Scientist: The target is a penicillinase repressor from Planctomycetaceae, possibly just one domain of it: MTVYLTRGEMEIMDVVWDRGQASVQDVCDSLHRPLAYTTVMTVLKTLELKRGALRKVKVGRAFVYEPVVSREEVCQTMLGQLQQQLSKLSVKSLVLNLIQSEKVSTEDLAEIKKAISMLEKRS

The starting design is an 88-residue helical minibinder: MATSREIIAEFRRALRRARRDRSPETLREFFRAFDRLGEVEDRALLDEVFDEIHRRASREGIEEWEEALDEGEDLAEAAAYGLILLDR

Here is the predicted structure of the unmutated complex.
Amino acid sequence: MTVYLTRGEMEIMDVVWDRGQASVQDVCDSLHRPLAYTTVMTVLKTLELKRGALRKVKVGRAFVYEPVVSREEVCQTMLGQLQQQLSKLSVKSLVLNLIQSEKVSTEDLAEIKKAISMLEKRS
Amino acid sequence: MATSREIIAEFRRALRRARRDRSPETLREFFRAFDRLGEVEDRALLDEVFDEIHRRASREGIEEWEEALDEGEDLAEAAAYGLILLDR
């Protein structure tokens, strides 16, 4: 299943992934910026019905959303698409640029080195 | 004091007008009615209304809405405006 998320959709999905389940109000309360209840509800409906990223679950008389896809699956899909679009433009250069930026912590670098080592040992 | 059904009825009327005529006045009325839906206490009823709207959506309208969400810097406006596009 291929899932494409906009920035706004990703922002809302992050709340649902962090909580495991979230009502519309839970998402409103957890966002880092104020979005109206109806705005959040509209985007959640899109994620459920168009993207297939969420399912709606009835809990008592209320509804909550839970993810159909993991954060890792969505990230892998989006990175795979980026790789395909940039495969002729130097994926190596893009990766090195990201690693050399001030946004990559020492802890992140250690994890990246570990992942590279595991790929080199691919069985 | 407006009931959940009265607020939803006003929103449905504003949506129908905006779908027929996208003048600044009808859009302003629509955005106001959309924002007011946040006052609806009967959330199950509101959810059913939005399920119906999305169920009736055309594929063309959904595609246009996705583009607006991708390009929009104001998620609230893009989300609300998208409901006008869904019935194309």

How does it sit?

Colleague: Binder helix 3 lays L46 and F50 against target M41, while its D47 and D51 pair with target K45 and K56. Helices 2, 4 and 5 gather around target T38, T39 and T42. All structures and outcomes here are model predictions, with none tested experimentally.

Scientist: The first mutant has L37→K and D70→T. Binder L37 rests on target T38, and D70 grazes target T6 and R7. How does predicted affinity change?

Colleague: It falls sharply, and the model cannot place the binder reliably. Lysine may be a poor substitute in a hydrophobic spot, but either replacement could be responsible. The start remains the working design.

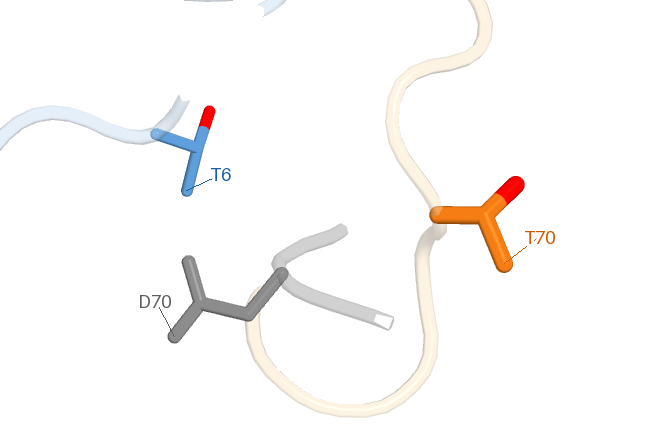
D70→T overlaid on the earlier pose near target T6, with the old side chain gray, the new one orange and target residues blue. These views use one predicted model apiece and draw its polar contacts as dashes; the text follows the consensus of the predictions, so the two can differ.

Scientist: Take A44→D with L75→A. Binder A44 has no steady contact, and L75 touches target G8 and L35. Which way would predicted binding move?

Colleague: Upward, most likely. D44 gains a salt bridge to target K58, and the smaller A75 rests on target T39. Added charge pairing or an easier fit for helix 5 could explain it. Both replacements enter the working design.

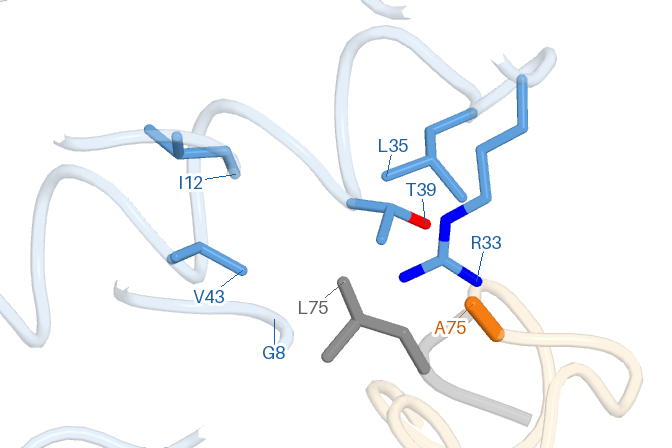
L75→A among target G8, L35 and T39.

Scientist: Binder F50 lies across target T38, M41, T42 and K45. D51 pairs with target K45, close to the like-charged E48. Could F50→D with D51→V boost predicted binding?

Colleague: No, it is predicted to reduce binding greatly, and no dependable pose emerges. The pair puts a charge where a ring covered the target's surface and removes a salt-bridging acid, both plausibly costly.

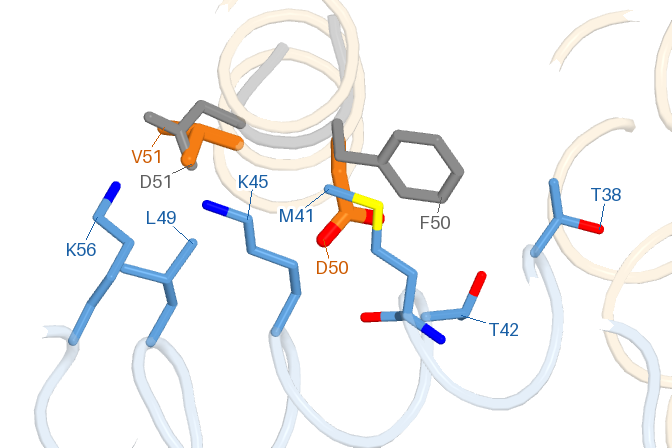
F50→D and D51→V overlaid on the earlier pose, near target M41, T42 and K45.

Scientist: Now L46→Y and F50→L, at two binder residues that touch target M41. Should this mutant bind worse than the working design?

Colleague: Yes, far worse in the prediction, with its placement uncertain. Tyrosine may crowd the site, or leucine may cover less than the ring did. Simply keeping these side chains largely hydrophobic seems insufficient.

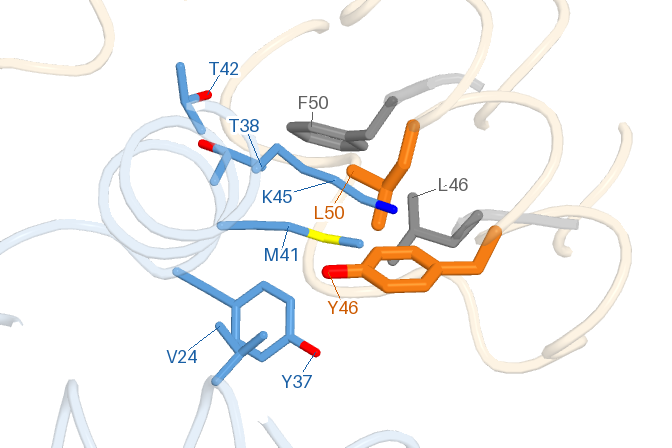
L46→Y and F50→L overlaid on the earlier pose, near target Y37, M41 and K45.

Scientist: Binder R43 brushes target Y37, R61 and F63, D47 bridges target K45 and K56, and A75 touches target T39. Suppose we introduce R43→D, D47→R and A75→L. What happens?

Colleague: Binding is expected to weaken severely, and the model finds no convincing arrangement. Arginine at 47 would face two target lysines, making repulsion a reasonable suspect, though the other replacements may contribute.

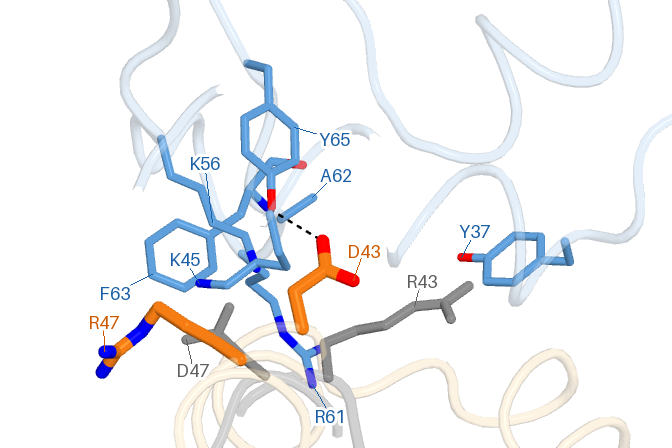
D47→R and R43→D near target Y37, K45, K56 and F63.

Scientist: Consider L37→P, D51→R and E66→R. Binder L37 now only skims target T38, and D51 pairs with target K45. E66 touches target T6 and pairs with R51, near the acidic E9. Describe the change in predicted affinity.

Colleague: It drops steeply, leaving no trustworthy pose. Proline can disrupt a helix, and both charge reversals remove partners for basic target residues. Any of these could matter.

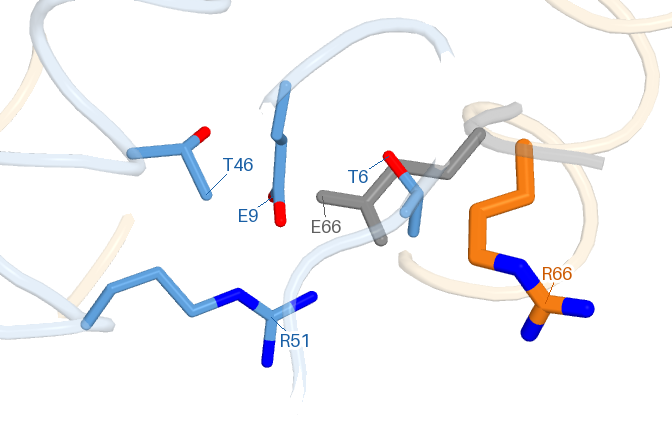
E66→R overlaid on the earlier pose, near target T6, E9 and R51.

Scientist: What about H54→N, E66→Q and D70→N? Binder H54 hydrogen-bonds to target T42, T46 and K50. E66 sits among target T6, E9 and R51, and D70 bonds to the backbone of target R7 and G8. In which direction does modelled binding go?

Colleague: Most likely up, and all three join the working design. N54 keeps the bonds to target T46 and K50 and lies against K45 and L49. Q66 hydrogen-bonds to target T6, and N70 to target R33. Binder E63 takes over the salt bridge to target R51, while F50 loses touch with target T42. Removing an acid beside target E9 may help, but the three effects cannot be separated.

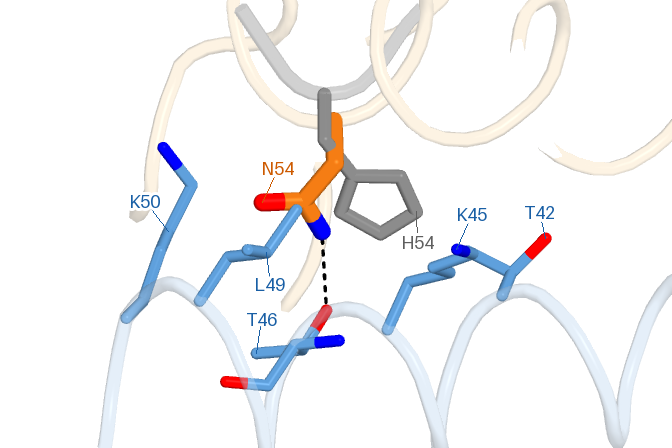
H54→N among target K45, T46, L49 and K50.

Scientist: Binder F34 rests on target T38, and N70 has that bond to target R33. Could F34→Y with N70→D strengthen predicted binding?

Colleague: No, binding is expected to weaken. Y34 adds hydrogen bonds to target T42 and the T38 backbone, while D70 trades target R33 for contact with R7 and the G8 backbone. Binder Q66 also gains a bond to target E9. Extra hydrogen bonds need not pay, perhaps because the polar groups must first shed water.

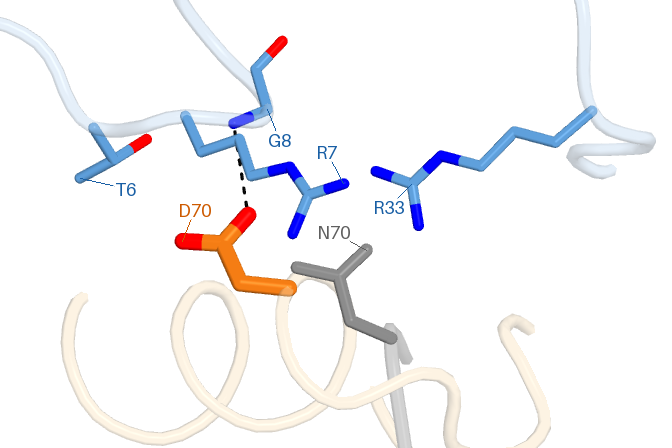
N70→D near target R7, G8 and R33.

Scientist: Pair N70→D with S4→R instead. Binder S4 has no steady target contact. Should that bind worse than the working design?

Colleague: Yes, it is predicted to be worse. R4 finds no partner either, and D70 again leaves target R33 for the R7 and G8 backbone. Binder D35, R43 and E63 lose their links to target T38, Y37 and R51, respectively. Two setbacks sharing N70→D suggest asparagine suits this position better, though neither isolates it. N70 stays.

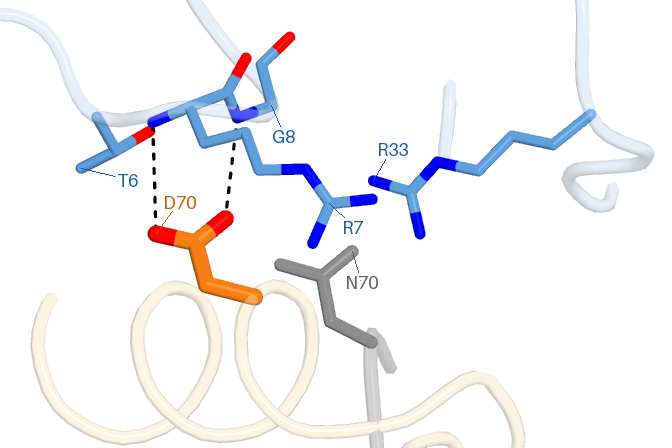
N70→D beside target T6, R7, G8 and R33.

Scientist: Binder D47 pairs with target K45 and K56 and touches F63, while F50 covers target T38, M41 and K45. Suppose they become D47→Y and F50→M?

Colleague: Computed binding is much weaker, and the pose is unresolved. Tyrosine cannot replace the salt bridges, and flexible methionine may be a poor stand-in for a flat ring.

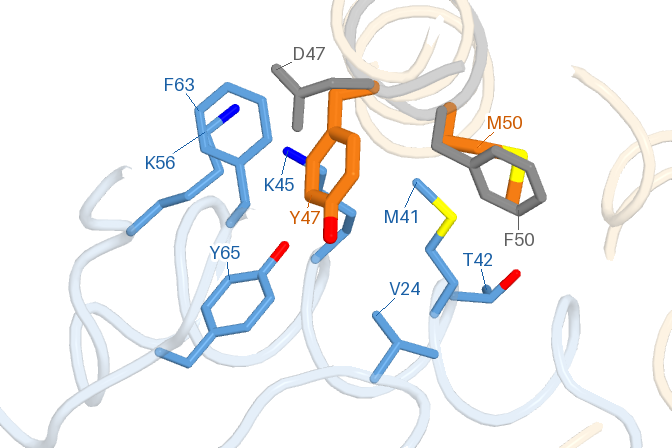
D47→Y and F50→M near target M41, K45, K56 and F63.

Scientist: Here are D51→N and N54→Q. Binder D51 currently pairs with target K45 and K56, and N54 bonds to target T46 and K50. What does predicted affinity do?

Colleague: It falls a long way, with no reliable placement. These look like mild replacements, but one removes a charge and the other lengthens a side chain, possibly spoiling the bond to target T46.

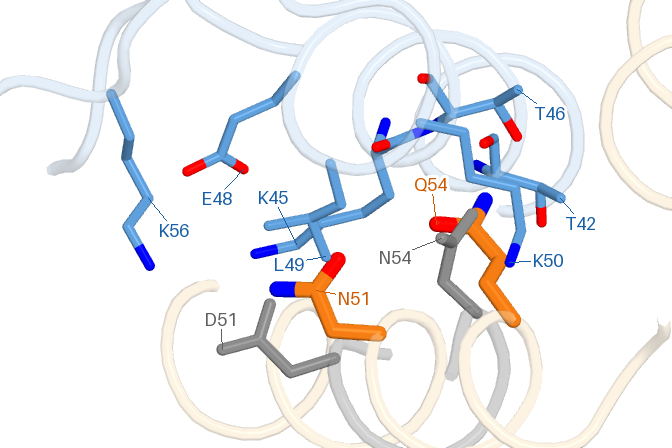
D51→N and N54→Q overlaid on the earlier pose, near target K45, T46 and K56.

Scientist: On binder helix 2, F34 rests on target T38 and L37 just reaches it. With F34→M and L37→K, where would predicted binding head?

Colleague: Sharply downward, most likely, and the model settles on no clear pose. Such light contacts hardly explain that. These residues may also support the binder's own fold.

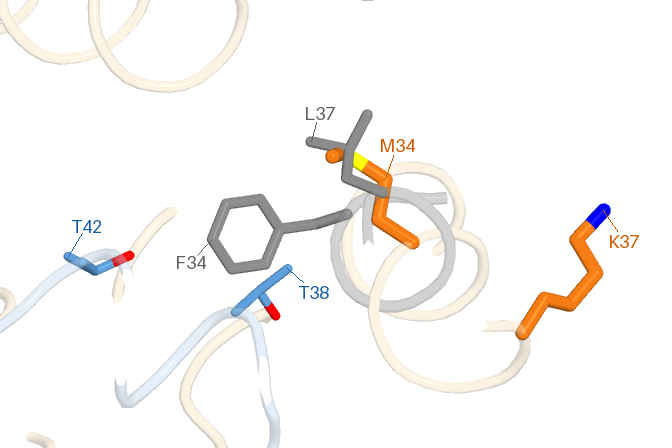
F34→M and L37→K near target T38 and T42.

Scientist: Binder D44 pairs with target K58, and D47 with target K45 and K56. Could D44→E with D47→Y improve predicted binding?

Colleague: No, a large loss is expected, with the docking uncertain. Glutamate keeps the charge at 44, so losing the acid at 47 is the likelier cause, although the extra length could matter too.

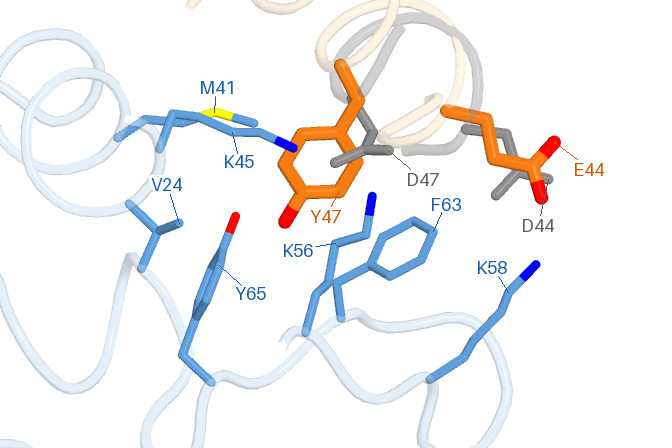
D44→E and D47→Y overlaid on the earlier pose, near target K45, K56 and K58.

Scientist: Binder R43 now hydrogen-bonds to target Y37, and R59 sits close to target R51. Should a mutant with R43→Q and R59→T bind worse than the working design?

Colleague: No, it is predicted to bind better, and it becomes the working design. Q43 lies against target F63, and T59 only brushes target K50 and R51. Binder Q66 gains a bond to target E9, while D35 loses one to target T38. Shedding two positive charges plausibly eases repulsion from this basic surface.

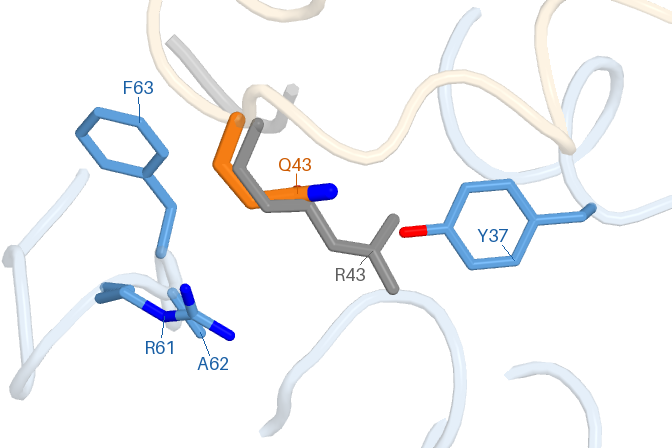
R43→Q near target Y37, R61 and F63.

Scientist: Binder W65 spans target T39, T42 and V43, and L37 still grazes target T38. Suppose we introduce L37→N and W65→I?

Colleague: Binding is predicted to suffer badly, and no credible pose remains. Isoleucine is unlikely to fill the space of tryptophan's broad ring, and asparagine may unsettle helix 2.

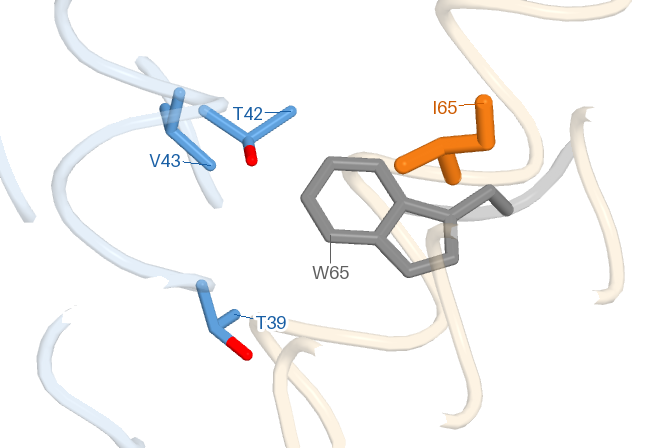
W65→I overlaid on the earlier pose, near target T39, T42 and V43.

Scientist: Binder L46 touches target M41, and loop residue A57 makes a backbone hydrogen bond to target K50. How do L46→R and A57→E change predicted affinity?

Colleague: It falls heavily, and the binder's position is in doubt. Arginine brings charge to a hydrophobic contact on an already positive surface, which may explain it. Glutamate could also disturb the loop.

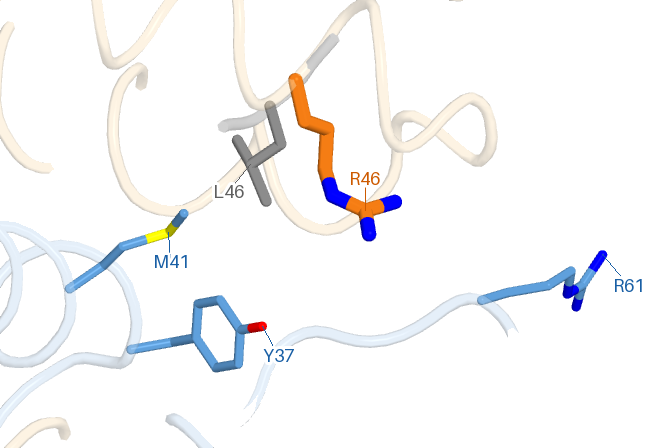
L46→R overlaid on the earlier pose, near target Y37, M41 and R61.

Scientist: Which design comes out best overall?

Colleague: The one carrying R43→Q, A44→D, H54→N, R59→T, E66→Q, D70→N and L75→A. It has a confidently modelled interface and is predicted to bind far better than the start: MATSREIIAEFRRALRRARRDRSPETLREFFRAFDRLGEVEDQDLLDEVFDEINRRASTEGIEEWQEALNEGEDAAEAAAYGLILLDR

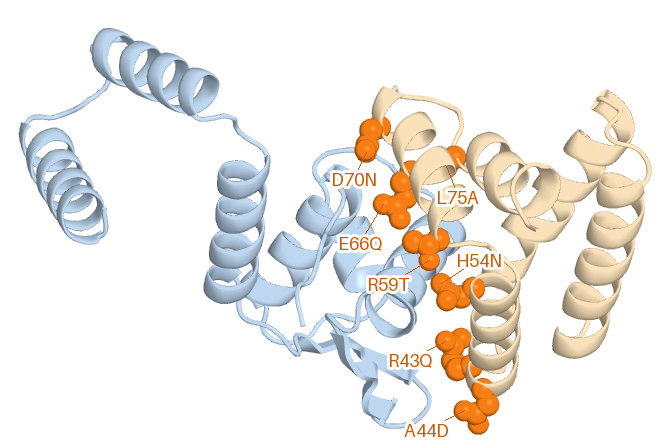
The whole final complex, with the target pale blue, the binder pale orange and side chains that differ from the start as orange spheres.

Scientist: So what does this target want from a binder?

Colleague: The predictions favor a hydrophobic center with acids alongside. Binder F34, L46, F50 and W65 cover the target helix running from T38 to K45, with aromatic rings at 34, 50 and 65. Aspartates at binder 44, 47 and 51 meet target K58, K56 and K45, and E63 meets target R51.

Around that center, they favor neutral amides: binder Q43 against target F63, N54 bonding to target T46, Q66 to target T6 and E9, and N70 to target R33. Small residues at binder 59 and 75 also accompany the predicted gains.

They argue against positive charge facing the target's lysines and arginines, losing the acids at 47 and 51, shrinking the central rings, or replacing L37 with a polar residue or proline. Every mutant combines replacements, so each single-position preference remains an inference.